User: What chemical problem does this site pose? The target is a Clan AA aspartic protease from a Chloroflexota bacterium, possibly just one domain of it.

Target: MDGVMSAIREPVVPLGLFGGTSVRFVDAVIDTAFTGWLTLPPEIVADMGLRSAGVRHGALADGREVAFDSYYVTVMLDGDPHRVIAQVAPPPALAGMELFDGYVICIEDSPGGAVTIRPS

Starting binder: NLSAAELEAEAERIIRRAQKLIKRLVDSILRQLGDDGPEFHVELDTPERVSAIRFLRVFASFLSYFSKLSGDEELKREARALIAEIEELLRQQ

A model of the two together, with the target as the first chain:
């Protein structure tokens, strides 16, 4: 999988999602501080008609626990479907470390720099 | 030999075709399974995003995946042809 460093130095990767009643293609920001799979804006979750995975808890950077509305979604990774749980959060969509378990992420940290995600 | 702007415009045209074909593939798969559920939608959240050409490989992976599940030989041929167009455009990048 391949992405790019944005003008504001966020590593973005194009993802394909499917579930509920739709297929959706989004840019997600790779966030190494996020240990889940994926966050999606509430608009995308509603538009896709995803099935609820209940309320799940996570920790903020300051250690506070918060509850997230969560949904099942399938993410295509290197041509293979992966069923994951997306947490509802404001944009941008975040791709977390659980999504890339078993991958090497290489980031050229400059605007327009290459982002590569390869099996380890 | 295409310029960056020409490559992007061609990528946009291919993506519109890929969206329609993915919908036809999914509809075909659902009919094979006897599913009478709600209409399936294919959307790209991209006109304001960085570049259409960045999504071509993702679209190709969806075309490939759904074509393997479809029993419609014409749709499978269309998917392979569109994947080949994507691969050719990416070689010119």
């Amino acid at each position: 999988m391949d992405g790019v460093m944005s003008a504001i130095r966020e590593p973005v990767v194009p993802l394909g999602l499917f579930g509920g009643t739709s297929v959706r293609f989004v840019d997600a920001v790779i966030d190494t501080a996020f240990t889940g799979w994926l966050t999606l804006p509430p608009e995308i979750v509603a538009d896709m008609g995803l099935r609820s995975a209940g309320v799940r808890h996570g920790a903020l950077a300051d250690g506070r626990e918060v509850a997230f509305d969560s949904y099942y979604v399938t993410v295509m990774l290197d041509g293979d479907p992966h069923r994951v749980i997306a947490q509802v959060a404001p944009p941008p969509a975040l791709a977390g470390m659980e999504l890339f378990d078993g991958y090497v992420i290489c980031i050229e940290d400059s605007p327009g720099g290459a982002v590569t995600i390869r099996p380890s | 030999n295409l310029s960056a702007a020409e490559l992007e415009a061609e990528a946009e045209r291919i993506i519109r075709r890929a969206q329609k074909l993915i919908k036809r593939l999914v509809d075909s798969i659902l009919r094979q399974l006897g599913d009478d559920g709600p209409e399936f939608h294919v959307e790209l959240d991209t006109p304001e995003r960085v570049s259409a050409i960045r999504f071509l490989r993702v679209f190709a992976s969806f075309l490939s995946y759904f074509s393997k599940l479809s029993g419609d030989e014409e749709l499978k041929r269309e998917a392979r042809a569109l994947i080949a167009e994507i691969e050719e455009l990416l070689r010119q990048q």

Expert: The site combines an exposed strand edge, whose backbone needs hydrogen-bond partners, with a largely nonpolar sheet face bordered by charges. The binder pairs its strand with target T21, V23 and F25, and lays its second helix across target P14, F18, F25 and M76. All structures and binding effects here are computed, not measured.

User: What does V42L do in the binder's strand?

Expert: The modelled interaction gets much weaker. Leucine touches target V23 just as valine does, so that contact does not explain the loss. Valine's branching near the backbone may suit a strand better. The starting design remains the incumbent.

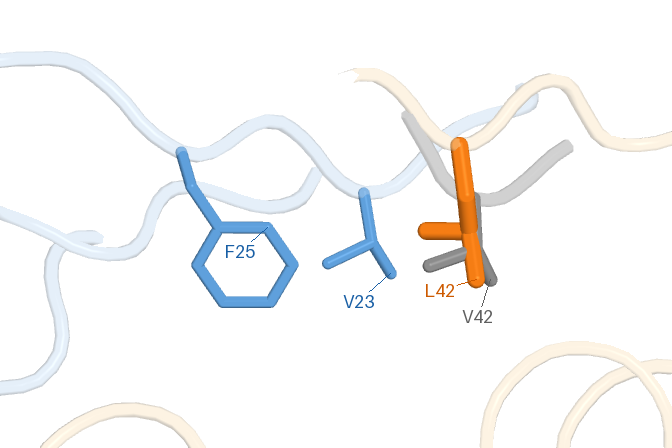
V42L beside target V23 and F25, with the old side chain gray, the new one orange and target residues blue. Here and below, any dashes link polar atoms that lie close in one sampled model; some don't hold up in repeat predictions, and the text doesn't count them.

User: And F55V with Y65L, in the second helix?

Expert: The pair is predicted to destabilize the complex greatly and is dropped. Binder F55 spans target P14, F25, V26 and D27, whereas valine reaches only P14. At 65, leucine keeps target F18 and M76 but loses P81. Both smaller side chains cover less surface, though their effects cannot be separated here.

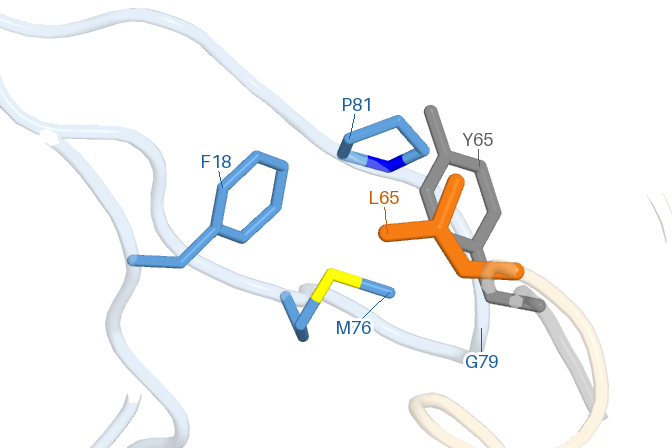
Y65L with target F18, M76 and P81.

User: What about Y65M alone?

Expert: It is predicted to be very harmful, so tyrosine stays. Methionine reaches the same target residues, F18, M76 and P81. Perhaps a flexible chain cannot cover them as well as a flat, rigid ring.

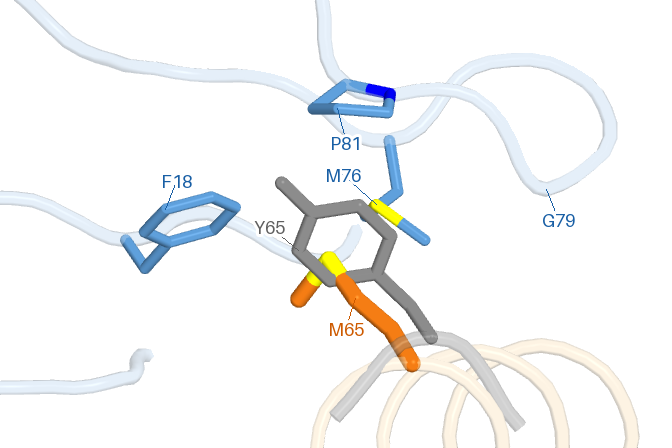
Y65M with target F18, M76 and P81.

User: How do R57G and Y65E fare together?

Expert: The modelled interaction weakens drastically, and the variant is set aside. No reliable bound arrangement emerges, so explanations are tentative. Binder R57 has no steady target contact, but glycine could loosen its helix, while glutamate would bring charge to the nonpolar patch that Y65 covers.

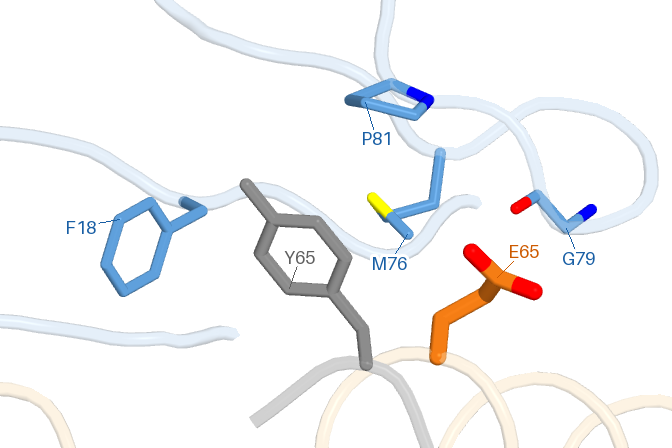
Y65E with target F18, M76 and P81.

User: What happens with H41S, in the strand?

Expert: The modelled interaction gets stronger, and this variant becomes the incumbent. Serine keeps histidine's backbone pairing with target T21 and V23 and adds hydrogen bonds to target S22. A small hydroxyl side chain seems to suit this polar end of the edge. The salt bridge from binder R54 to target D27 disappears, so it appears dispensable.

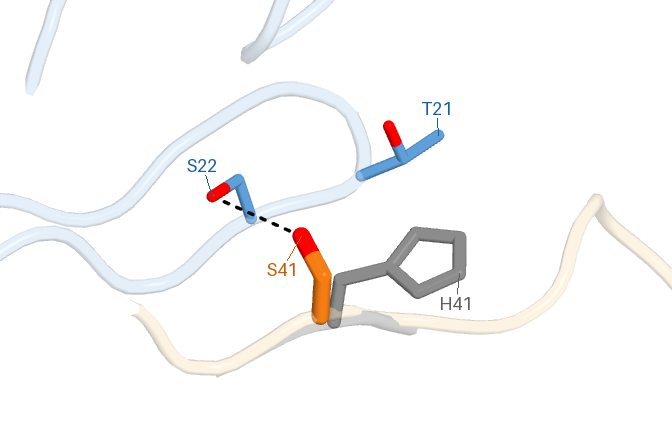
H41S with target T21 and S22.

User: What about P47R, in the loop after the strand, with Y65W?

Expert: Together they are predicted to be harmless, but offer no gain and are not kept. Proline only grazes target D27, and arginine finds no steady partner. Tryptophan holds target M76 and P81 while losing F18. A different aromatic ring may therefore serve at 65, although the two substitutions could offset each other.

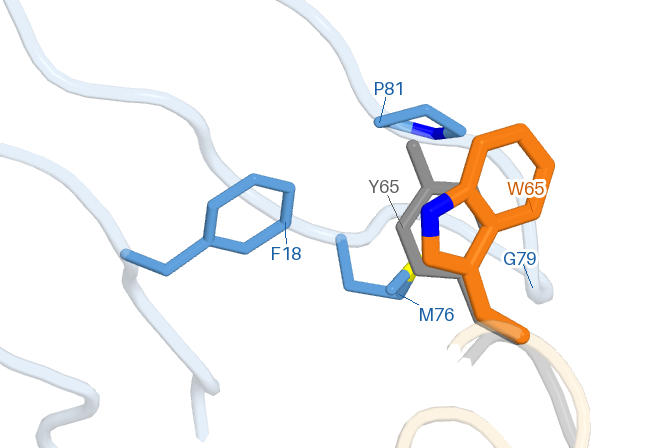
Y65W with target F18, M76 and P81.

User: And R54L with S61T, both in the second helix?

Expert: The modelled interaction is essentially unchanged, and the incumbent stands. Leucine retains arginine's contact with target V4 and adds G3. Threonine rests against target G79, where serine only brushes G79 and M76. These positions lie at the rim of the interface, which may explain their tolerance.

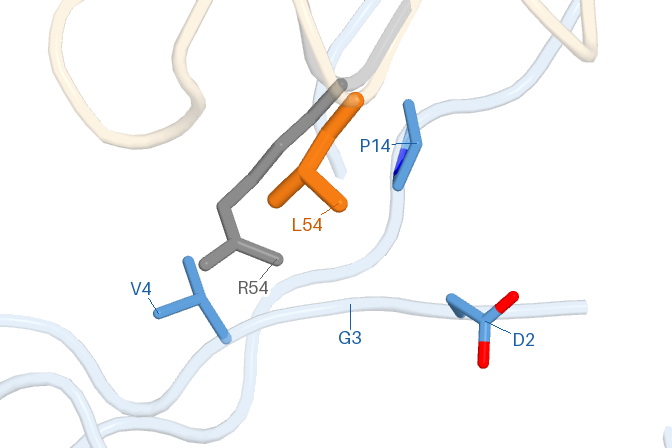
R54L with target D2, G3 and V4.

User: What comes of F59Q with F62M?

Expert: A large destabilization of the complex is predicted, so both phenylalanines stay. Binder F62 sits centrally, against target G16, L17, F18, V23, F25 and M76, and methionine loses L17 and V23. Glutamine at 59 still meets target F25, but offers a polar amide to a nonpolar ring. Either substitution could be responsible.

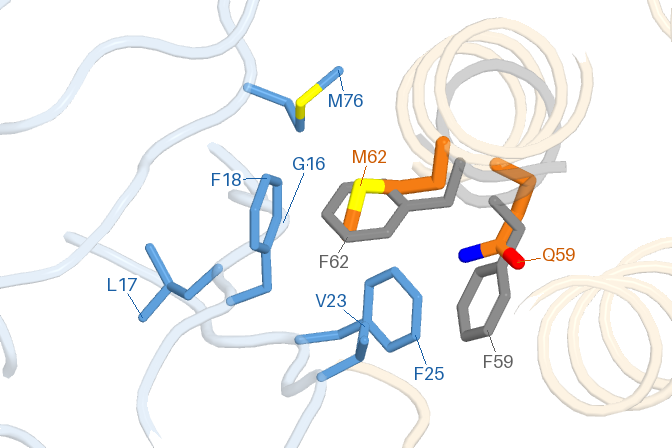
F62M and F59Q with target L17, F18, V23 and F25.

User: What does R54M do by itself?

Expert: It is predicted to be harmless, with no clear benefit, so the incumbent is unchanged. Methionine trades arginine's contact with target V4 for D2 and G3. The positive charge seems unnecessary here.

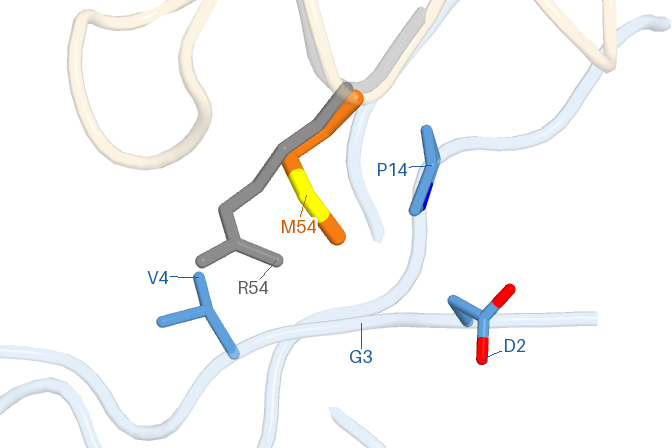
R54M with target D2, G3 and V4.

User: How about E43L in the binder's strand, with V58R in its second helix?

Expert: This combination is predicted to be severely harmful and is discarded. The model cannot place the binder with confidence, leaving no new contacts to read. In the incumbent, binder E43 pairs with the backbone of target V23 and F25 and lies against R24, while binder V58 sits on target P14 and F25. Burying arginine there could be costly, as could removing an acid beside R24.

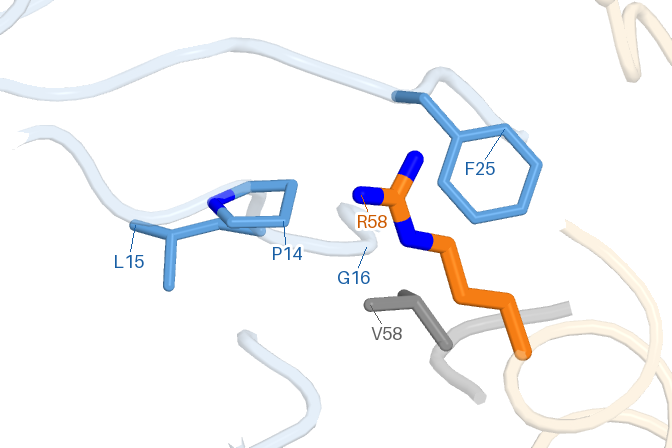
V58R with target P14 and F25.

User: And D45Y, at the end of the strand, with R54M?

Expert: The pair is predicted to stabilize the complex, and both substitutions join H41S in the new incumbent. Tyrosine gives up aspartate's salt bridge with target R24 but keeps the contacts with target V26 and I44, and the backbone pairing now extends beyond target F25 to D27. Methionine again shifts from target V4 to D2 and G3. Since R54M alone is neutral, D45Y probably supplies the gain, perhaps through longer strand pairing and a ring better suited to nonpolar neighbours.

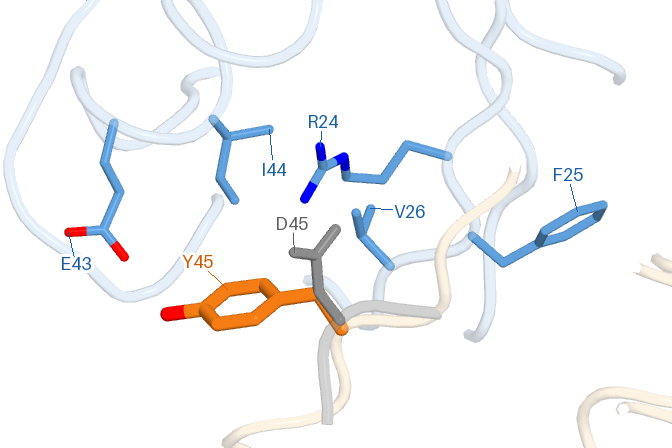
D45Y with target R24, V26 and I44.

User: What does F55N do in the second helix?

Expert: The modelled interaction becomes far weaker, and the substitution is rejected. Asparagine keeps only target P14, losing F25, V26 and D27. Binder E43 also loses its backbone hydrogen bond to target F25, suggesting that the phenylalanine helps seat the neighbouring strand.

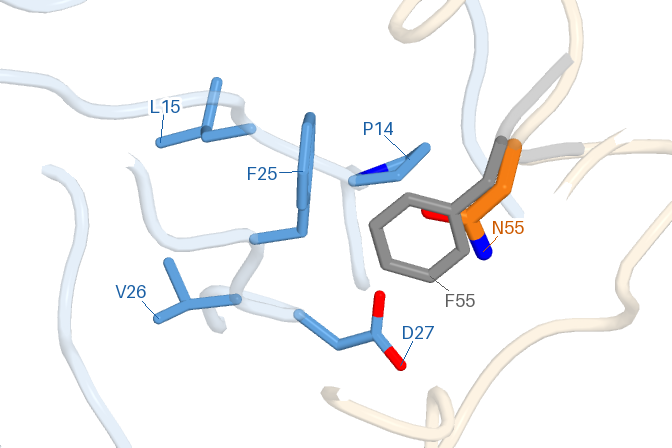
F55N with target P14, F25, V26 and D27.

User: And F55H?

Expert: Histidine is predicted to be very harmful too, so F55 remains. It touches target P14 and hydrogen-bonds to D27, but loses the packing against F25 and V26. Binder I22 and L44 also lose contact with target F25. A polar ring apparently cannot replace phenylalanine in this nonpolar cluster, even with an added hydrogen bond.

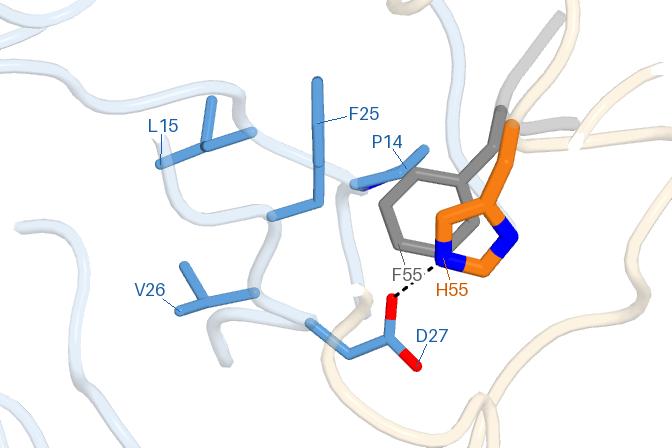
F55H with target P14, F25 and D27.

User: What is the effect of Y65N?

Expert: It is predicted to destabilize the complex substantially and is not carried forward. Asparagine keeps target M76 and hydrogen-bonds to the backbone of G79, but gives up F18 and P81. This fits a preference for a broad aromatic surface at 65.

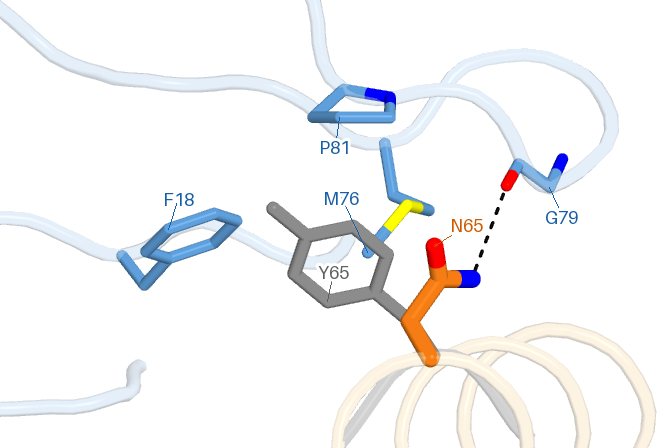
Y65N with target F18, M76, G79 and P81.

User: What about F40V, in the loop before the strand?

Expert: The modelled interaction stays about the same, and the incumbent keeps F40. Valine touches target T21 and S22 just as phenylalanine does. Against these small polar residues, a large ring seems to add little.

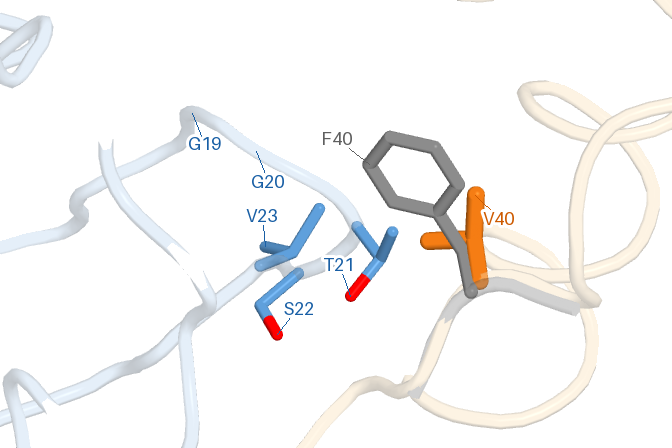
F40V with target T21 and S22.

User: And F66L, in the second helix?

Expert: The modelled interaction gets markedly weaker, so phenylalanine is retained. Binder F66 bridges target F18 and V23, while leucine reaches only F18. Farther away, binder Y45 and T46 lose their hydrogen bonds to target D27, hinting that the shorter side chain changes how the whole binder sits.

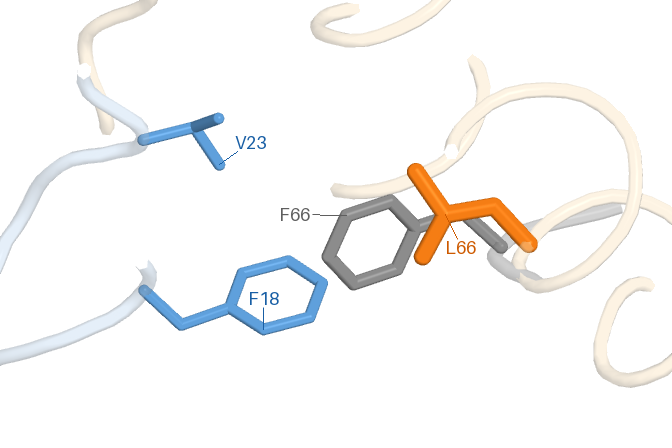
F66L with target F18 and V23.

User: Which design is best overall, and what does this target want from a binder?

Expert: The best carries H41S, D45Y and R54M. Its modelled interaction is much stronger than the starting design's, and its interface is predicted with confidence.

Best design: NLSAAELEAEAERIIRRAQKLIKRLVDSILRQLGDDGPEFSVELYTPERVSAIMFLRVFASFLSYFSKLSGDEELKREARALIAEIEELLRQQ

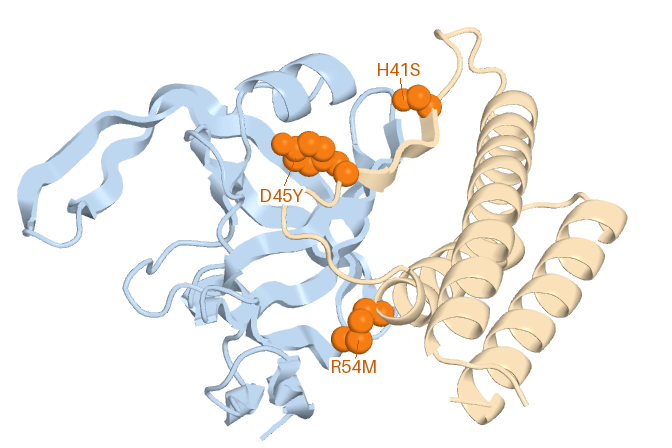
The whole final complex, with the target pale blue, the binder pale orange and side chains that differ from the start as orange spheres.

The predictions favor a binder strand, positions 41 to 45, paired along the target's edge from T21 to D27. It does best with a small hydroxyl at 41 near target S22, valine rather than leucine at 42, and tyrosine at 45 against target V26 and I44.

On the sheet face, they favor aromatic side chains from the binder's helix: F55 over target P14 and F25, F66 bridging target F18 and V23, and tyrosine, or possibly tryptophan, at 65 over target M76 and P81. Binder E43, V58, F59 and F62 also look worth keeping, though they are changed only in pairs. Binder positions 40 and 54 appear tolerant, as do 47 and 61 on less direct evidence.

The predictions disfavor shrinking the helix's aromatic side chains or putting polar or charged groups on the nonpolar face, where a new hydrogen bond does not make up for lost packing.